The target is the tail protein from Pricia sp.

Target sequence: MSALRENAITLLESAVVDLQNADPKTTVFTVPTGKTMVVTHVVIRSPSGSLAGGTDFDIGSGANADTWRQTISLTSMTAVTDYMVIPSIAATPVKYTLEAAAAAFGIKPITGATADVTATMDVFGYLF

Starting binder sequence: DDDDDDDFVAVDLIVIVKGFDLDHVAVIVVAYRDGEKVDIAFADLDKENGRFLATVSVPEGKDSRIDIYVFVTEEDGVPPKVYSDYVRVN

Predicted complex (target, then binder):
Amino acid sequence: MSALRENAITLLESAVVDLQNADPKTTVFTVPTGKTMVVTHVVIRSPSGSLAGGTDFDIGSGANADTWRQTISLTSMTAVTDYMVIPSIAATPVKYTLEAAAAAFGIKPITGATADVTATMDVFGYLF
Amino acid sequence: DDDDDDDFVAVDLIVIVKGFDLDHVAVIVVAYRDGEKVDIAFADLDKENGRFLATVSVPEGKDSRIDIYVFVTEEDGVPPKVYSDYVRVN
Repeated sequence: MSALRENAITLLESAVVDLQNADPKTTVFTVPTGKTMVVTHVVIRSPSGSLAGGTDFDIGSGANADTWRQTISLTSMTAVTDYMVIPSIAATPVKYTLEAAAAAFGIKPITGATADVTATMDVFGYLF
Repeated sequence: DDDDDDDFVAVDLIVIVKGFDLDHVAVIVVAYRDGEKVDIAFADLDKENGRFLATVSVPEGKDSRIDIYVFVTEEDGVPPKVYSDYVRVN
């Protein structure tokens, strides 16, 4: 019999992402064969400049990156030291998405930053 | 003739989570045989009885491990706390 244990959430991948241009979508992590991913949260950090104008970003898999979160605003990130922690969507009851093997998880600017800006996107969660 | 890999049986689990608002809890169960994932499912919340109900399929007559993960989201904008346990079935 094991005791209940608190588990550390895993950093699955970090990548530099384009936060101005919609196409192509920037993939951060592709789910390995035989695995299922649950993303608990994403961190957007270290922007190369101001994300002003970036009112609508989708995060997830598929061509439109829209399976996990939609319509995220990053406009408050105006300094290179700014960051945002984006959790899975709060619902009643709370829900998570199962991302299947080969799912390409990333970000797509729907209305991206006015300037040509990149940032680092960290994807946190579990592979099962 | 050994037919041990062709048959699956359903295993029903009841997971009781205390001390949290159950609307902020998600439960995932993952079944393994010999380290290989054979099923994964979210549990359904039975809020009236304070429990989560899940069903996973495991190979009949094999020792299987079912891992139970409990995700607790205390506030919007804060990453969850995650807890785990397991059971074995055969």

All structures and binding changes here are computed predictions, not measurements.

What does Y69F do to the strength of the complex? Nothing notable is predicted, so the starting binder remains the parent sequence. The ring still lies against target F128 and now also meets target Y126, which suggests that the binder's hydroxyl is dispensable.

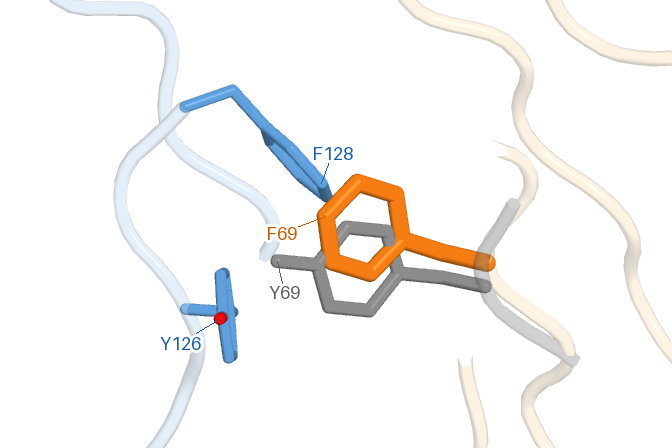
Y69F is shown beside target Y126 and F128, with the old side chain gray, the new one orange and target residues blue. Throughout, dashed lines are the polar contacts of just the one model drawn; the text goes by what most predictions agree on, which may be fewer bonds.

Does L45Y/F71H strengthen binding to the target? No, predicted binding gets weaker, and the mutant is dropped. Binder Y45 touches target P93 as leucine does, but H71 loses phenylalanine's contacts with target V38 and Y126. A smaller, polar ring probably suits this largely hydrophobic patch less well, though neither mutation is tested alone.

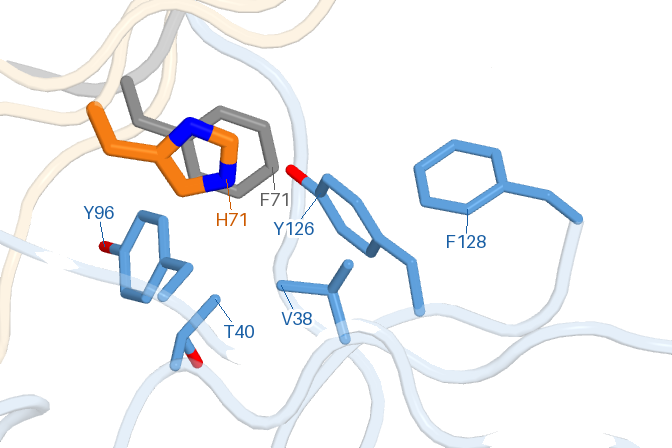
F71H is shown with target V38, T40, Y96, Y126 and F128.

Would swapping the parent sequence for F71W/P80I/K81R improve the binder? No, the modelled change is a lateral one, and the parent stays. The larger W71 adds contacts with target I9 and F128, but I80 gives up proline's hold on target I9 and T40, and R81 loses the salt bridge to target E6. Gains and losses may cancel.

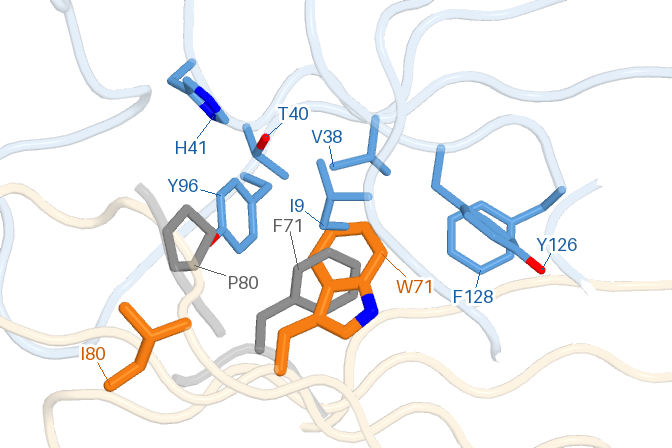
F71W and P80I appear among target I9, V38, T40, H41, Y96, Y126 and F128.

What does I40S/D85T do to binding? It is predicted to weaken it, so neither mutation is kept. Binder I40 rests against target T36, L98 and F128, whereas the small, polar serine only grazes L98. Binder T85 preserves the hydrogen bond to target S2 and the contact with L4, making the lost packing at position 40 the likelier cause.

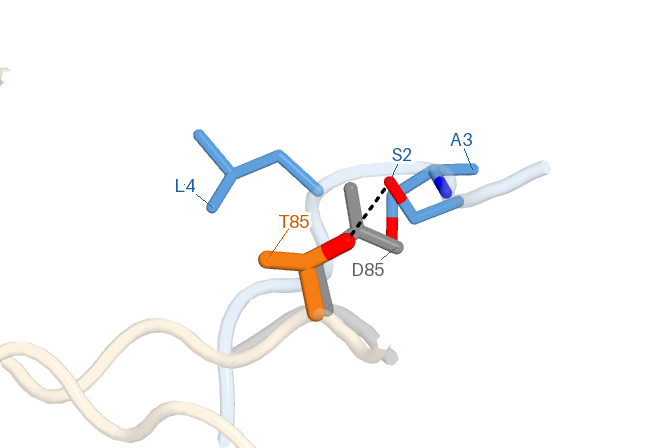
D85T is shown near target S2, A3 and L4.

Does I40F/F42W/P80G tighten the complex? No, computed binding is far weaker, and the mutant is discarded. It cannot be placed reliably on the target, so there are no new contacts to interpret. Bulkier rings might crowd the surface around target L98, and glycine might loosen the loop that lies on target I9 and T40.

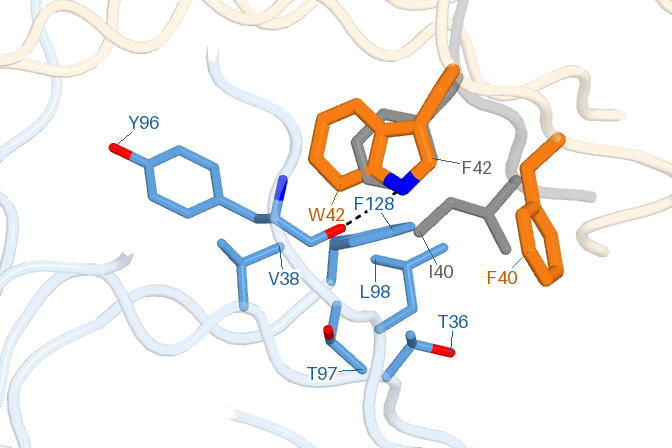
I40F and F42W are drawn with target T36, V38, Y96, L98 and F128.

Would V82R improve on the parent sequence? No, it is a predicted setback and is not kept. Arginine retains the binder strand's backbone hydrogen bond to target N7 and even adds another bond to that residue, but loses valine's contact with target I9. A compact hydrophobic side chain seems to fit here better than a long, charged one.

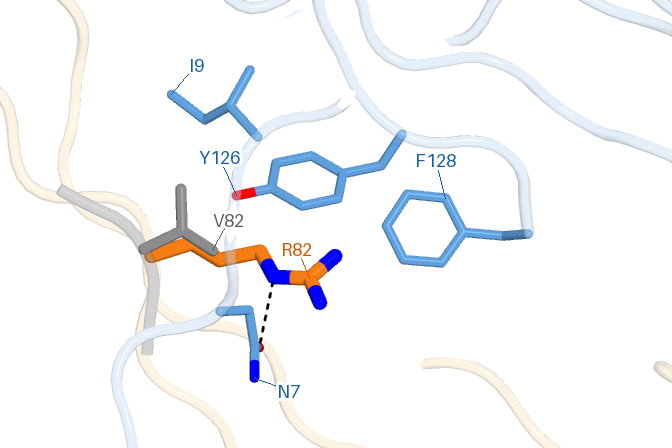
V82R is shown with target N7, I9, Y126 and F128.

How does T73H/Y86F affect the strength of the complex? It strengthens it in the prediction, and this mutant becomes the parent sequence. In a binder loop, H73 keeps threonine's hydrogen bond to target Y96, adds one to target S88, and settles against target V94 and Y96. Binder F86 makes no lasting contact, so histidine is the likelier contributor, though its effect is not isolated.

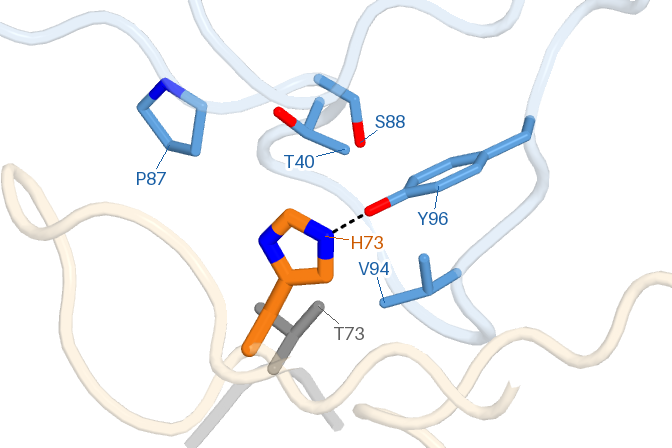
T73H appears with target T40, P87, S88, V94 and Y96.

Does F71H/G77E/D85G strengthen binding? No, binding is expected to weaken, and the parent stands. Binder H71 forms a hydrogen bond to target Y126 but leaves target T40, while binder positions 77 and 85 only skim the surface before and after. Histidine again looks a poor substitute for phenylalanine, although glycine could also destabilize its strand.

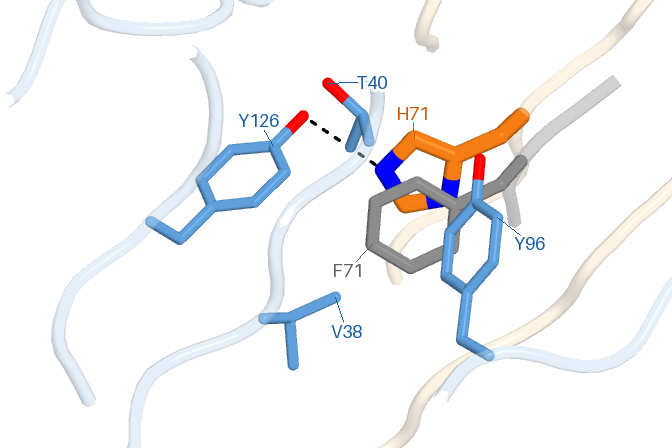
F71H is drawn beside target V38, T40, Y96 and Y126.

Would replacing the parent sequence with V82N give a better binder? No, it is a large predicted setback, and valine stays. Asparagine keeps the backbone bond to target N7 and still touches target I9, but loses target Y126, and binder S84 loses a hydrogen bond to N7. The size of the drop may reflect the cost of burying a polar amide at a hydrophobic site.

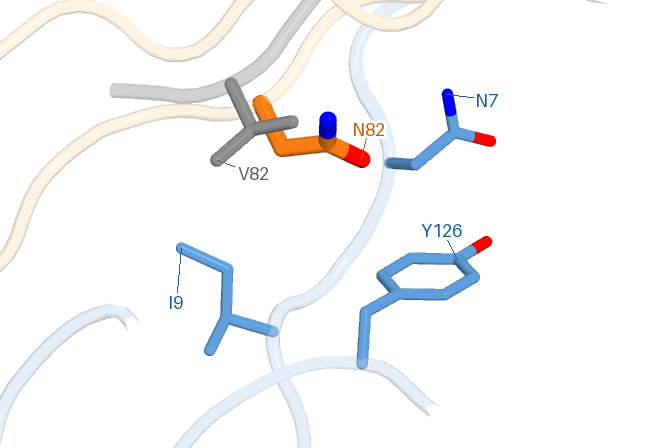
V82N is shown with target N7, I9 and Y126.

What does H24R/Y83F do to affinity? Nothing notable, as modelled, and the parent is retained. Binder R24 loosens histidine's contact with target T92, while F83 keeps target R5 and E6 and adds L4. The hydroxyl at binder position 83 appears to matter little.

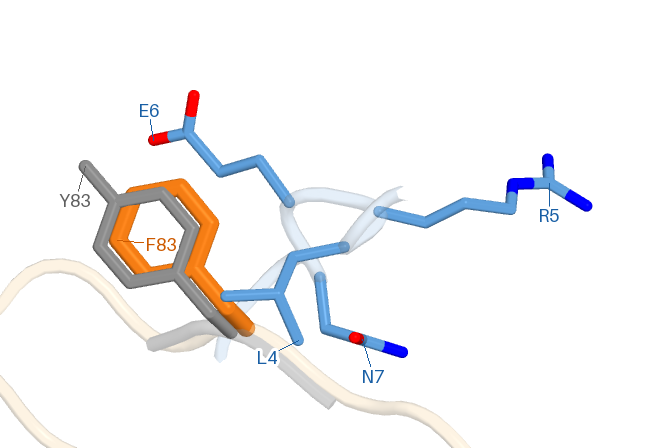
Y83F appears alongside target L4, R5, E6 and N7.

Does H24R alone strengthen binding? No, predicted binding stays about the same, so histidine remains. Arginine trades the contact with target T92 for glancing ones with I89 and V94, suggesting that this binder loop position is peripheral.

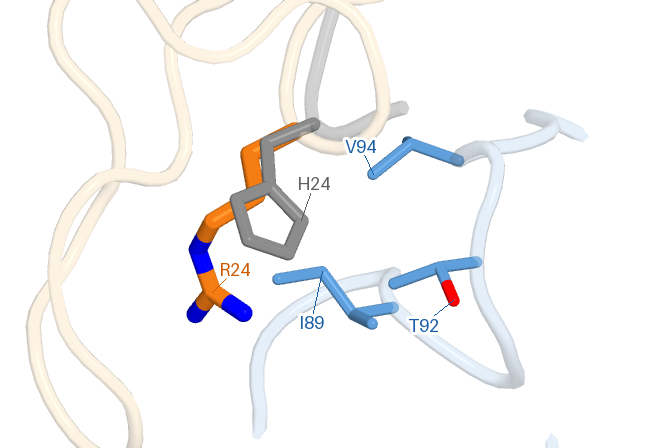
H24R is shown near target I89, T92 and V94.

Would switching to V25T/Y69L/S84D improve the binder? No, it is a sideways step in the prediction and is not adopted. Binder D84 gains a salt bridge to target R5, L69 touches target Y126 as well as F128, and binder position 25 stays marginal. These gains may be offset as binder I28 loses target V38 and Y96, and binder K37 loses its hydrogen bond to target T36.

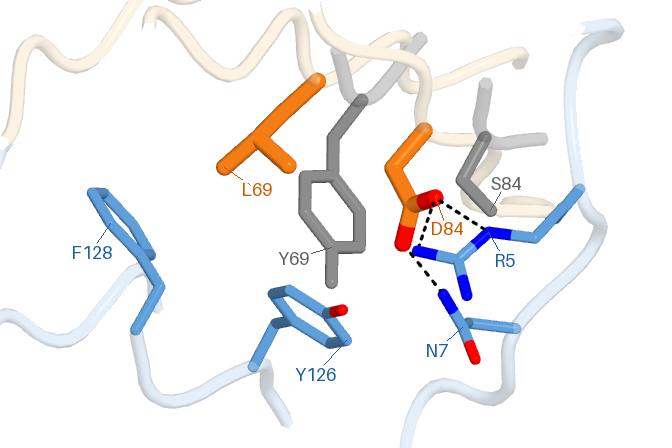
S84D and Y69L are drawn with target R5, N7, Y126 and F128.

What does Y69W/H73N/Y83F do to the strength of the complex? It is predicted to strengthen it, and all three mutations enter the parent sequence. The broad W69 ring spans target N7, Y126 and F128, where tyrosine reaches only F128. Binder N73 loses the bond to target S88 but keeps target V94 and Y96, and binder F83 adds target L4. Since Y83F shows no benefit alongside H24R, tryptophan is a plausible but unproven source of the gain.

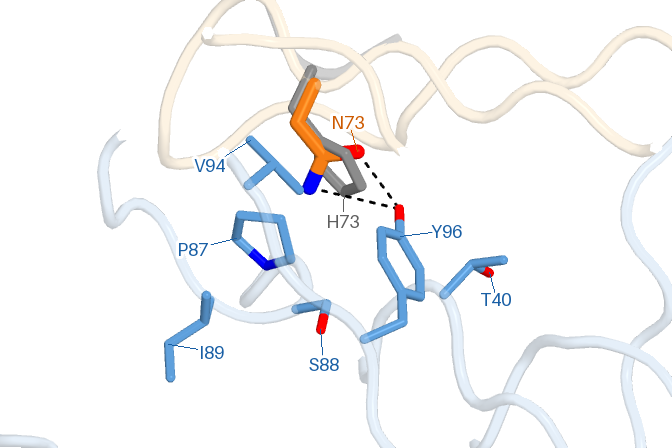
H73N is shown among target T40, P87, S88, I89, V94 and Y96.

Does F42L strengthen binding to the target? Yes, computed binding is stronger, and the mutation is carried forward. Leucine touches target Y96 and L98 just as phenylalanine does, and binder D23 picks up target P93. The contacts do not clearly explain the gain; the smaller side chain may simply fit more comfortably.

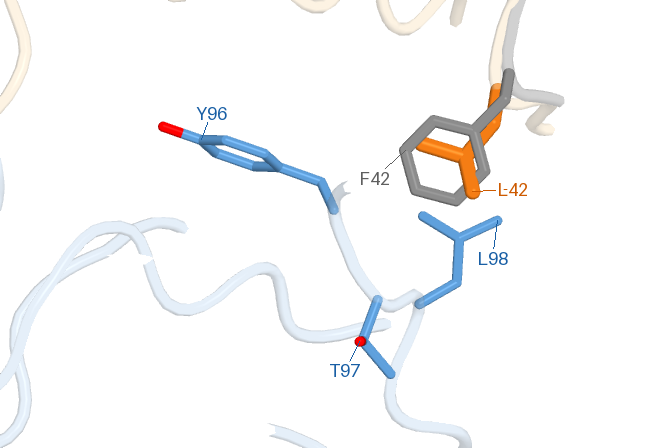
F42L appears beside target Y96, T97 and L98.

Would P80T improve on the parent sequence? No, it is a modelled setback, so proline stays. Proline nestles against target I9, T40 and H41, whereas threonine finds no stable contact. Binder V78 and P79 take up contacts with those residues, apparently without making up for the rigid ring.

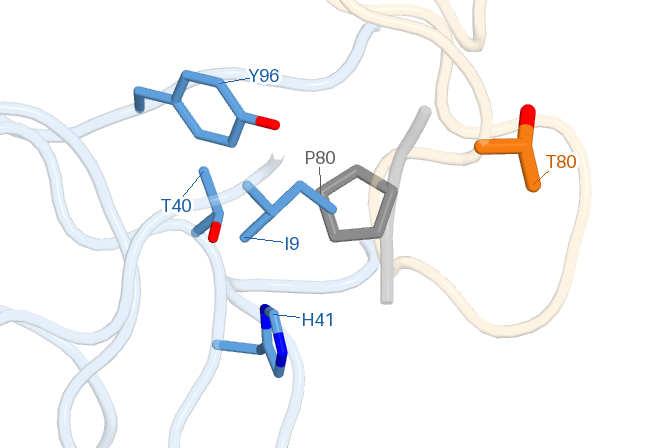
P80T is shown with target I9, T40, H41 and Y96.

What does L45Y/V78F do to binding? The prediction shows nothing notable, and the parent is unchanged. Binder Y45 meets target P93 as leucine does, and F78, like valine, only brushes target V85 and P87. The added bulk seems to find no new surface to cover.

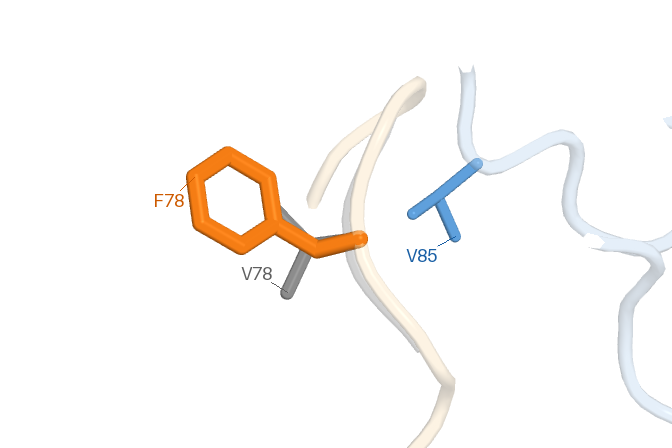
V78F is drawn near target V85.

The best design overall carries F42L/Y69W/T73N/Y83F/Y86F. It is predicted to bind far better than the starting binder, with a confidently modelled interface.

Final binder sequence: DDDDDDDFVAVDLIVIVKGFDLDHVAVIVVAYRDGEKVDIALADLDKENGRFLATVSVPEGKDSRIDIWVFVNEEDGVPPKVFSDFVRVN

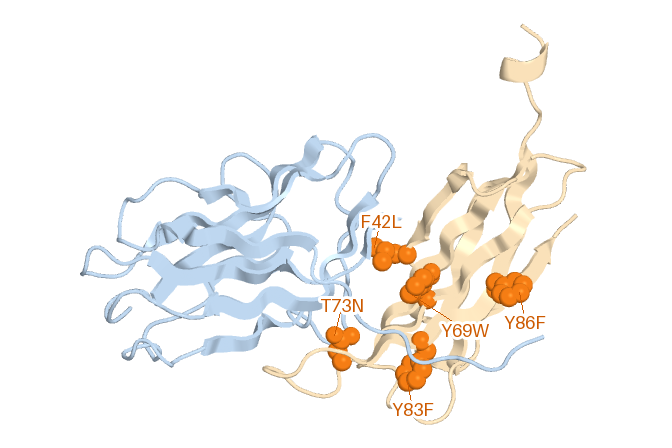
The whole final complex is shown with the target pale blue, the binder pale orange and side chains that differ from the start as orange spheres.

The predictions favor a binder that pairs a strand with the target's N-terminal segment, through backbone bonds from V82 and S84 to target N7 and R5, and covers the hydrophobic surface around target V38, Y96, L98, Y126 and F128. On the binder, that means valine at 82, proline at 80, leucine over phenylalanine at 42 and, judging from combined mutations, isoleucine at 40, large hydrophobic rings at 69 and 71, and a residue at 73 that both packs against and hydrogen-bonds to target Y96.

They disfavor polar or charged residues at binder position 82, threonine at 80, and probably histidine at 71, serine at 40, or added bulk at 40 and 42 together with glycine at 80. The substitutions tried at 24, 45 and 78 bring no predicted benefit.